Refining an antibody Fv against chorismate mutase

The target is chorismate mutase, possibly a single domain of it: MKNLPENTSNVCGIRGATTAKENSKSAIINATTELLEKLTSENDVSLDSIAAVFFTTTNDLNAEFPAAAARKLGWLDIPLLGSLEIDVPNAPQYCIRVMILINTQKTNTEIKHIYLHGAQDLRNRKPT

The starting antibody Fv is: VH: QVQLQQSGPELVKPGASVKMSCKASGYTFTKYLMGWVKQRTGQGLEWIGEIILVSGYSYYNEKFKDKATLTADKSSNTAYMQLSSLTSEDSAVYFCARTNLRSPYGMDYWGQGTTVTVSS VL: DIELTQSPASLSASVGETVTITCRASGNINNRLAWYQQKQGKSPQLLVYKASILADGVPSRFSGSGSGTQYSLKINSLQPEDFGSYYCQHHRFYKKVTFGGGTKLEIK

Structure prediction before any mutation:
């Protein structure tokens, strides 16, 4: 881990994705909760360090806001924003993506991005 | 003044259940987690689980997931733990303790403990 | 899961002495370590959090230190009220909370 200058911090992004079993309130909440738990636990994130959280869903998931999972986890004072994902043909279905912006002393190589269930192929995507 | 007032001692028979309470005062209940800790006589501290008081969502030590159930009533600022299928191994003092949800770095206030004695 | 190993398990010391209690984690816990004091028959009380920050009202003769996997609680100039049991604790967000096995500090 590299030290930052005294009295400064960096912003890092933590990416994650998962899939819901179906388009239902409970399935979206359960999948998003699991993803948020893994993202925060694997990266040692405290709520104090979170600047913002962005969610996307594919258009086949509209039964509930993924941000409701963050509220269930007690993320009451954290800015949360949800959106639709770009509708690219052959992209994963039933997919929830998350970006967490954190204030941290960690470098980008120390951040652990989390890809679960039907979203695991997104981690292994190679540029061409 | 922060206080966590726990229910009184319980003398119970093997196989029964017990539900104990932890009433909070002097602070905003829903800004905290409530944790539960077991201590057998002359032994150390063992974490049972925590409940996120704003939502009722709970985390358990795997050892206790089939033993303990954590609940809360936001309207009365009271957290509960139910222990089921009691055995002599469950005879202990049980503490509740709060943790700041935003800054979860320690259990800063503890209840006085509830003694459970399983008579077998 | 992270395991915490406290040492020593018991310690005898006189009023006025300085003692150090250690807590070793099975993996890096990034200073997410707390120390508690428990007097006989009482509930635990928070002494230190984030490895080194004293809780409100805790005398300055207590200090915490360490990083990574190795942590210590130091008590300078022991007072009669300092005898009891001491526990370290690791709390990881949305994960199992872990206590050390404890250290009993007795009067010599």
């Amino acid at each position: 881990m590299k030290n930052l200058p005294e009295n400064t911090s960096n912003v890092c992004g933590i990416r994650g994705a998962t899939t819901a079993k179906e388009n239902s309130k409970s399935a979206i909440i359960n999948a998003t909760t699991e993803l948020l738990e893994k993202l925060t636990s694997e990266n040692d994130v405290s709520l104090d360090s979170i600047a913002a959280v962005f969610f996307t869903t594919t258009n086949d998931l509209n039964a509930e806001f993924p941000a409701a999972a963050a509220r269930k986890l007690g993320w009451l004072d954290i800015p949360l924003l949800g959106s639709l994902e770009i509708d690219v043909p052959n992209a994963p279905q039933y997919c929830i993506r998350v970006m967490i912006l954190i204030n941290t002393q960690k470098t980008n190589t120390e951040i652990k991005h989390i890809y679960l269930h039907g979203a695991q192929d997104l981690r292994n995507r190679k540029p061409t | 003044q922060v206080q966590l007032q726990q229910s009184g001692p319980e003398l119970v028979k093997p196989g029964a259940s017990v539900k104990m309470s932890c009433k909070a005062s002097g602070y905003t209940f829903t800004k905290y987690l409530m944790g539960w800790v077991k201590q057998r006589t002359g032994q150390g501290l063992e974490w049972i689980g925590e409940i996120i008081l704003v939502s009722g969502y709970s985390y358990y030590n795997e050892k206790f997931k089939d033993k303990a159930t954590l609940t809360a009533d936001k309207s009365s600022n009271t957290a509960y733990m139910q222990l089921s299928s009691l055995t002599s191994e469950d005879s202990a003092v049980y503490f509740c303790a709060r943790t700041n949800l935003r800054s979860p770095y320690g259990m800063d206030y503890w209840g006085q403990g509830t003694t459970v004695t399983v008579s077998s | 899961d992270i395991e915490l190993t406290q040492s020593p398990a018991s310690l005898s010391a006189s009023v006025g002495e300085t003692v150090t209690i250690t807590c070793r984690a099975s993996g890096n816990i990034n200073n997410r370590l707390a120390w508690y004091q428990q007097k006989q028959g009482k509930s635990p009380q928070l002494l230190v959090y984030k490895a080194s920050i004293l809780a409100d009202g805790v005398p300055s003769r207590f200090s915490g230190s360490g990083s990574g996997t190795q942590y210590s609680l130091k008590i300078n100039s022991l007072q009669p009220e300092d005898f009891g049991s001491y526990y370290c604790q690791h709390h990881r967000f949305y994960k199992k909370v872990t206590f050390g096995g404890g250290t009993k500090l007795e009067i010599k």

Binder residues carry H: for the heavy chain or L: for the light, and target residues have no prefix. Numbering runs sequentially along each chain rather than by an antibody scheme. All structures and outcomes here are computed predictions, with no experiment behind them.

The site spans helices and loops, mixing acidic Glu37, Asp44, Asp48 and Asp77 with hydrophobic Leu47, Leu73 and Leu76. At the start, CDR-H2 lies against Glu37, Lys72 and Leu73, CDR-H3 reaches Asp48 and Asp77, and CDR-L1 meets Asp44. CDR-L3 contacts both Leu47 and Leu73.

Round 1 tries H:Ser103→Asp/H:Met107→Phe. Given these CDR-H3 substitutions, the model expects improved binding. H:Asp103, like the serine, only grazes Ser46 and Asp48, and position 107 makes no lasting contact in either form. Elsewhere, H:Arg102 gains a backbone-to-backbone hydrogen bond with Leu47, and L:Tyr94 now rests on Thr40. The benefit may therefore be indirect, through how the loop sits. This becomes the best design so far.

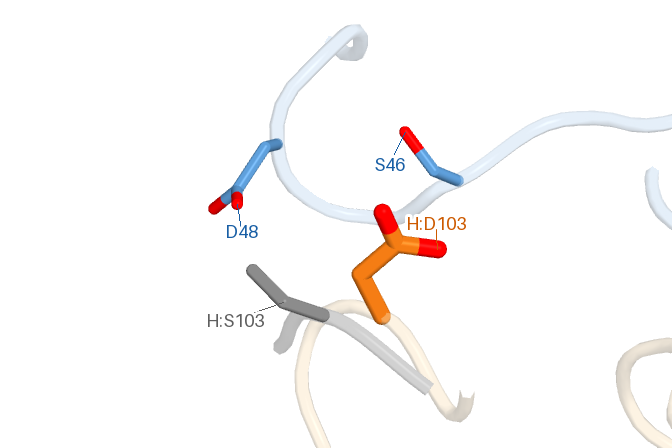
H:Ser103→Asp is shown with Ser46 and Asp48, the old side chain gray, the new one orange and target residues blue. The close-ups each come from a single predicted structure, whose polar contacts are dashed; the discussion ignores those that don't recur across predictions.

In round 2, when H:Ser55→Thr/L:Val97→Ile is introduced, the predicted complex is about as tight as the best design so far. In CDR-H2, threonine retains serine's hydroxyl group, and it both packs against Lys72 and hydrogen-bonds to its backbone as before. Position 97 in CDR-L3 stays out of regular contact, while L:Tyr94 loses its packing with Thr40. Neither conservative substitution is kept.

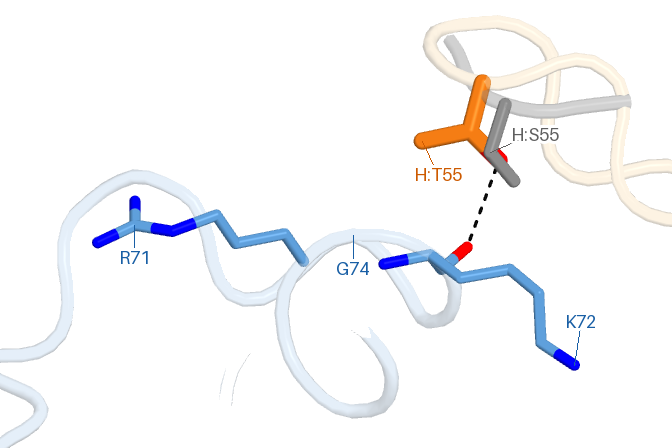
H:Ser55→Thr is shown with Arg71, Lys72 and Gly74.

Round 3's variant, H:Phe29→Ser/H:Thr99→Ser/L:Phe93→Gly, looks in the model like a far worse binder than the best design so far. In CDR-L3, L:Phe93 covers Val45, Ser46 and Leu47, and glycine gives all of that up. L:Tyr94 picks up Leu47 but stops packing against Glu37 and Thr40, and H:Val54 loses Leu76. Lost hydrophobic packing is a plausible cause, though the heavy-chain substitutions, both without stable target contacts, could disturb their loops. All three are dropped.

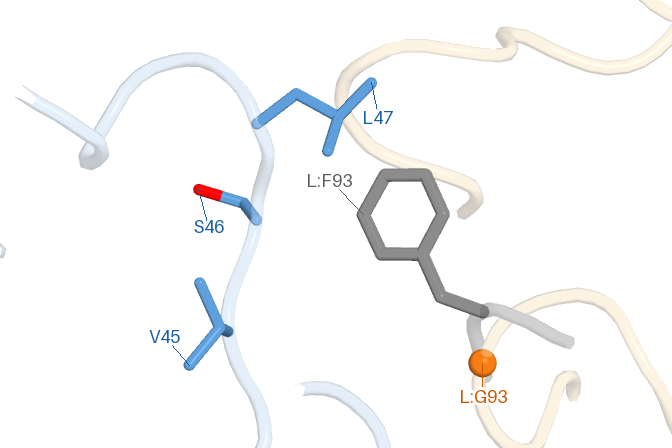
L:Phe93→Gly is shown with Val45, Ser46 and Leu47.

In round 4, the H:Ser55→Thr/L:Phe93→Leu variant gains predicted affinity. Leucine keeps the contact with Leu47 and trades Val45 and Ser46 for Thr40. H:Thr55 preserves the Lys72 interactions, while H:Tyr59 lets go of Glu37. Since the threonine was part of a neutral pair in round 2, leucine is the likelier contributor, perhaps because a branched side chain fits here better than a flat ring. Both are carried forward.

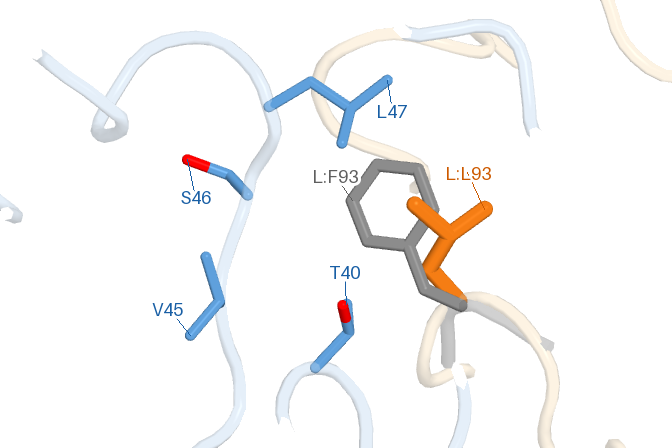
L:Phe93→Leu is shown with Thr40, Val45, Ser46 and Leu47.

Round 5 tests L:Arg92→Val/L:Tyr94→Met, and the computed verdict is a loss. In CDR-L3, L:Arg92 by now forms a salt bridge with Asp44, which valine reduces to simple packing. Methionine still lies against Glu37 and Leu73, but lacks the tyrosine's Thr40 contact and its hydrogen bonds to Trp75 and the Leu73 backbone. Either loss of polar interactions could be responsible, and the pair is discarded.

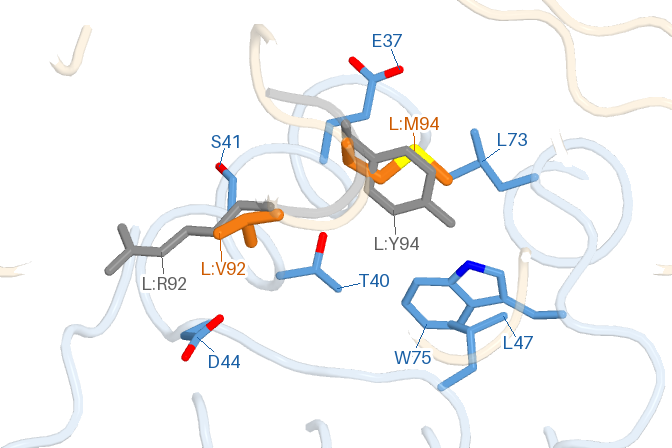
L:Arg92→Val/L:Tyr94→Met is shown with Glu37, Thr40, Asp44, Leu73, Trp75 and nearby residues.

Round 6 brings H:Leu101→Val/L:Arg32→Glu/L:Lys95→Tyr, for which the model expects diminished binding. In CDR-L1, L:Arg32 packs and forms a salt bridge with Asp44. Glutamate does neither, and its like charge may be repelled. The shorter H:Val101 hardly reaches Leu47, which the leucine rests against, while L:Tyr95 meets Ser41 as lysine does. The first two substitutions are the likelier costs, and none is retained.

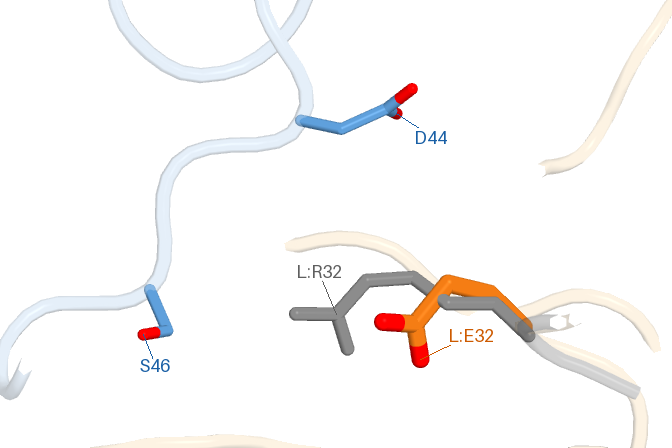
L:Arg32→Glu is shown with Asp44 and Ser46.

When round 7 introduces H:Leu33→Ile/L:Leu93→Phe, the modelled complex is weaker. The restored phenylalanine only skims Thr40, Ser41, Val45 and Leu47, whereas leucine nestles against Thr40 and Leu47. Packing also lapses between H:Tyr57 and Thr33, H:Leu101 and Leu47, and L:Tyr94 and Thr40. This agrees with round 4, although position 33 in CDR-H1 could act indirectly despite making no consistent contact. Both leucines stay.

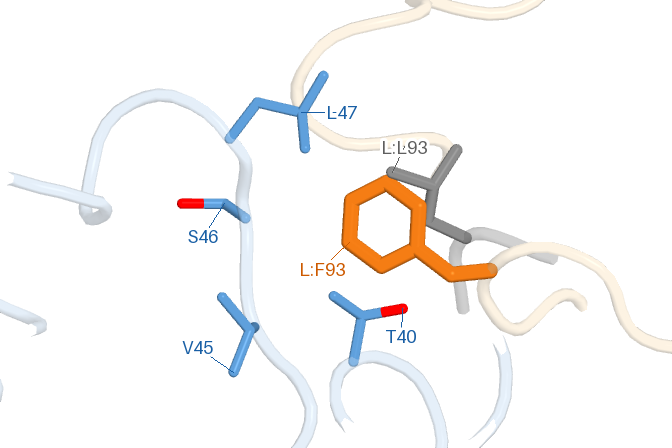
L:Leu93→Phe is shown with Thr40, Val45, Ser46 and Leu47.

The round 8 variant, H:Tyr57→Asn/L:Arg32→Lys, is predicted to be a worse binder than the best design so far. H:Tyr57 in CDR-H2 spans Thr33, Glu37, Lys72 and Leu73 and hydrogen-bonds to Glu37, but the smaller asparagine holds only Lys72. L:Lys32 touches Asp44 without a salt bridge, suggesting that arginine's reach and shape matter as well as its charge. H:Tyr59 regains Glu37 and H:Arg102 adds packing with Leu47, apparently too little to compensate. The variant is set aside.

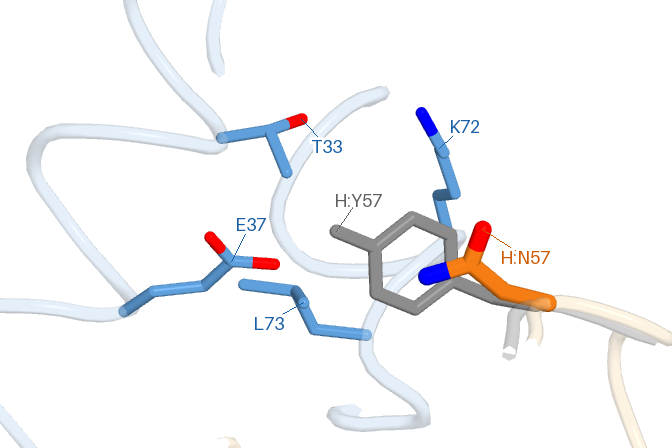
H:Tyr57→Asn is shown with Thr33, Glu37, Lys72 and Leu73.

In round 9, the H:Thr55→Ser/L:Arg92→Val/L:Leu93→Gly variant loses a great deal of predicted affinity. Serine maintains the Lys72 contacts, so suspicion falls on CDR-L3. There, valine forfeits the Asp44 salt bridge and merely brushes Ser41, and glycine abandons Thr40 and Leu47. H:Leu101 also loses Leu47, and H:Tyr57 loses Thr33 and its hydrogen bond to Glu37, which H:Tyr59 engages instead. As in round 3, emptying position 93 may unsettle the wider interface. Nothing is kept.

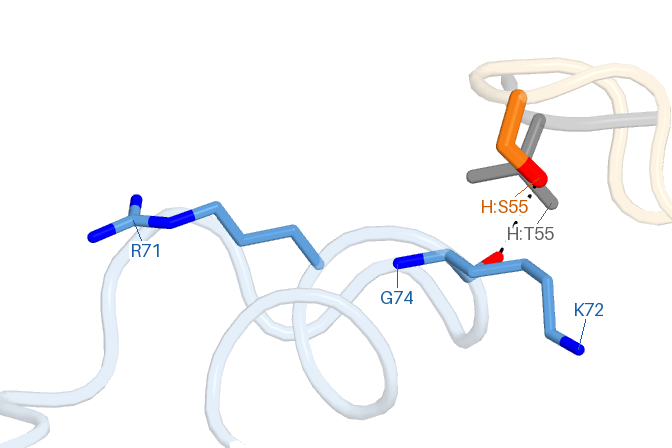
H:Thr55→Ser is shown with Arg71, Lys72 and Gly74.

Round 10 evaluates H:Ile52→Tyr/L:Arg32→Leu, and the predicted verdict is a large loss. H:Ile52 in CDR-H2 sits against Leu73, which tyrosine scarcely contacts despite its size, perhaps because the ring fits poorly. L:Leu32 still meets Asp44 but has no charge to pair with it. A new hydrogen bond from L:Asn30 to Asp44 and a salt bridge from L:Lys95 to Glu42 do not rescue the pair, and it is dropped.

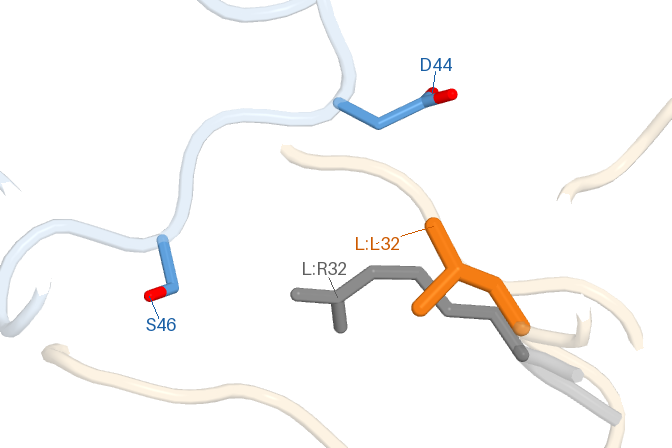
L:Arg32→Leu is shown with Asp44 and Ser46.

Given H:Thr55→Trp/H:Arg102→Tyr in round 11, the model expects greatly diminished binding. H:Arg102 in CDR-H3 forms salt bridges with Asp48 and Asp77. Tyrosine keeps the backbone bond to Leu47, packs against Leu47 and Asp48 and bonds to the Asp77 backbone, but cannot offset those negative charges. The bulky H:Trp55 spreads over Arg71 and Lys72, moving its hydrogen bond to the Arg71 backbone. Either change could hurt, even with H:Lys31 now pairing with Asp77. Neither is adopted.

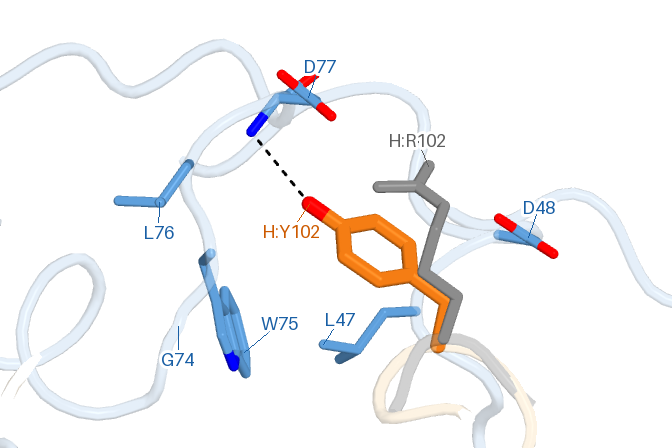
H:Arg102→Tyr is shown with Leu47, Asp48 and Gly74 through Asp77.

When L:His91→Met/L:Arg92→Tyr/L:Lys95→Ser is introduced in round 12, the predicted complex is tighter. L:Tyr92 replaces the Asp44 salt bridge with packing across Ser41 and Asp44. L:Ser95 touches Ser41 more lightly than lysine, and position 91 has no regular contact before or after. With L:Arg32 already pairing with Asp44, a broad ring may serve better than another positive charge, though the three effects cannot be separated. This CDR-L3 variant becomes the best design so far.

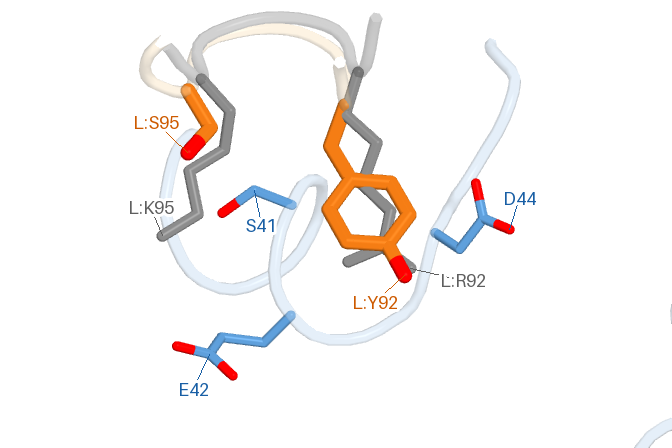
L:Arg92→Tyr/L:Lys95→Ser is shown with Ser41, Glu42 and Asp44.

Round 13's variant, H:Ile52→Thr/H:Thr55→Lys/L:Tyr94→Phe, looks in the model like a much worse binder than the best design so far. It cannot be placed reliably on the target, so its contacts are unknown. Chemistry suggests possible causes: threonine offers Leu73 less hydrophobic surface, lysine brings positive charge toward Lys72, and phenylalanine removes the hydroxyl from a residue that hydrogen-bonds to Trp75 and the Leu73 backbone. All three are discarded.

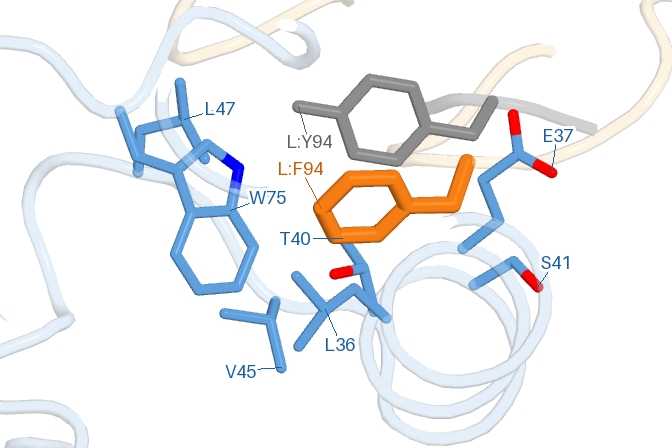
L:Tyr94→Phe is laid onto the earlier design's pose, with Glu37, Thr40, Leu47, Trp75 and nearby residues.

In round 14, the H:Arg102→Lys/L:Tyr94→Val variant loses predicted affinity sharply. Lysine keeps the Asp48 salt bridge but loses Asp77 and the backbone bond to Leu47. Valine retains only the Leu73 packing from the tyrosine's network. The binder also shifts on the target, loosening H:Thr55 and H:Tyr57, which suggests that one or both replaced residues help fix its orientation. The pair is not kept.

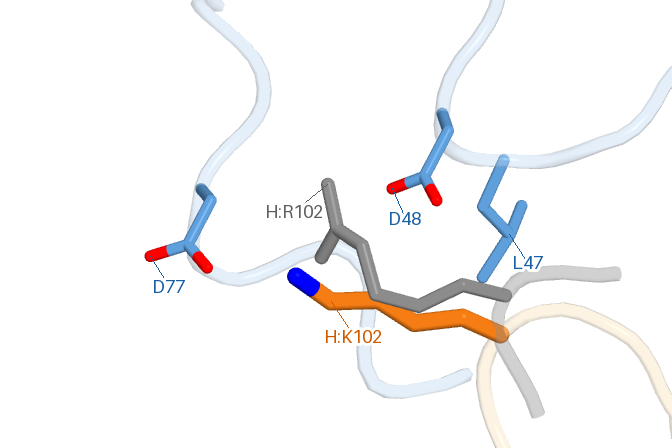
H:Arg102→Lys is shown with Leu47, Asp48 and Asp77.

Round 15 tests H:Arg102→Tyr/L:Asn30→Phe, and the computed verdict is a large loss. Tyrosine preserves the Leu47 backbone bond and lies against Leu47 and Asp48, but the salt bridges vanish. In CDR-L1, phenylalanine gives up only asparagine's faint contact with Asp44. Together with round 11, this points toward the missing arginine, and the best design so far stands.

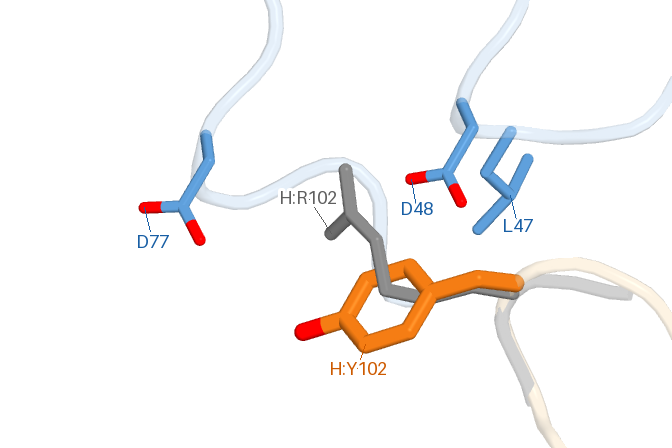
H:Arg102→Tyr is shown with Leu47, Asp48 and Asp77.

Given H:Thr55→Ser/H:Tyr57→Val/H:Arg102→Tyr in round 16, the model expects diminished binding. Here H:Tyr102 packs widely, as far as Ile78, and hydrogen-bonds to the backbones of Leu47, Asp48, Gly74, Leu76 and Asp77. That may explain why the loss is milder than in rounds 11 and 15. Still, the salt bridges are gone, and H:Asp103 sits close to the like-charged Asp48. H:Val57 holds only Lys72, while H:Ser55 matches threonine's contacts. These substitutions are dropped.

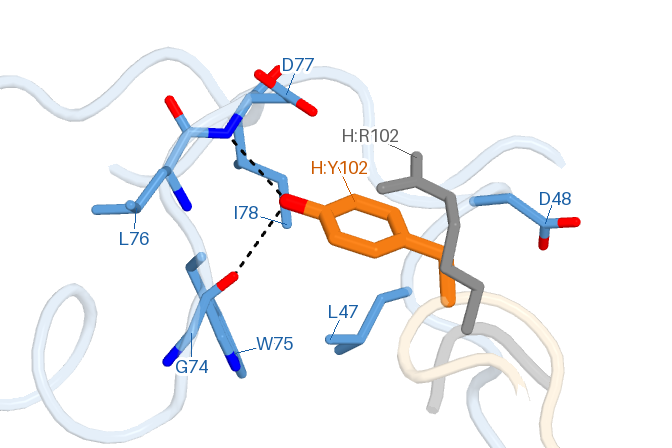
H:Arg102→Tyr is shown with Leu47, Asp48 and Gly74 through Ile78.

The best design overall comes from round 12 and carries H:Ser55→Thr/H:Ser103→Asp/H:Met107→Phe/L:His91→Met/L:Arg92→Tyr/L:Phe93→Leu/L:Lys95→Ser. Its interface is confidently modelled, and it is predicted to bind far better than the start.

Its sequence is: VH: QVQLQQSGPELVKPGASVKMSCKASGYTFTKYLMGWVKQRTGQGLEWIGEIILVTGYSYYNEKFKDKATLTADKSSNTAYMQLSSLTSEDSAVYFCARTNLRDPYGFDYWGQGTTVTVSS VL: DIELTQSPASLSASVGETVTITCRASGNINNRLAWYQQKQGKSPQLLVYKASILADGVPSRFSGSGSGTQYSLKINSLQPEDFGSYYCQHMYLYSKVTFGGGTKLEIK

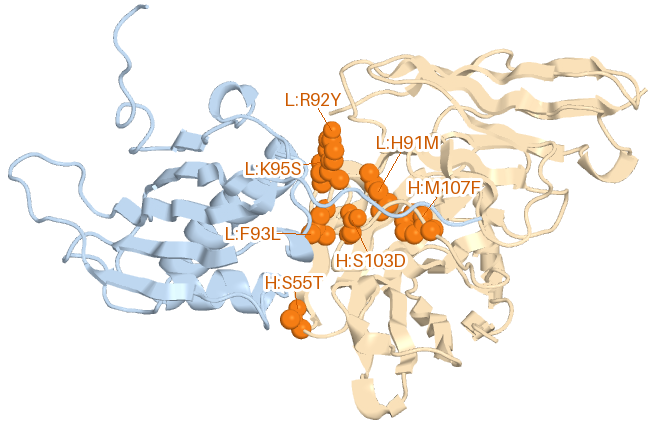
The final complex shows the target in pale blue and the binder in pale orange, with side chains that differ from the start as orange spheres.

Because substitutions always come in groups here, each position's preference is an inference. The predictions favor arginines facing the acidic residues: H:Arg102 for Asp48 and Asp77, and L:Arg32 for Asp44. They also favor H:Tyr57 and L:Tyr94, which combine packing with hydrogen bonds around Glu37 and Leu73. Aliphatic side chains suit the target's leucines, with H:Ile52 on Leu73 and both L:Leu93 and H:Leu101 on Leu47. L:Tyr92 appears to suit Ser41 and Asp44, and either serine or threonine at heavy position 55 serves the Lys72 backbone.

The predictions disfavor glycine at light position 93 and replacement of H:Tyr57 or L:Tyr94 with smaller or hydroxyl-free residues. They also disfavor every tested variant that gives up H:Arg102 or L:Arg32, even when lysine preserves the charge or new contacts form elsewhere.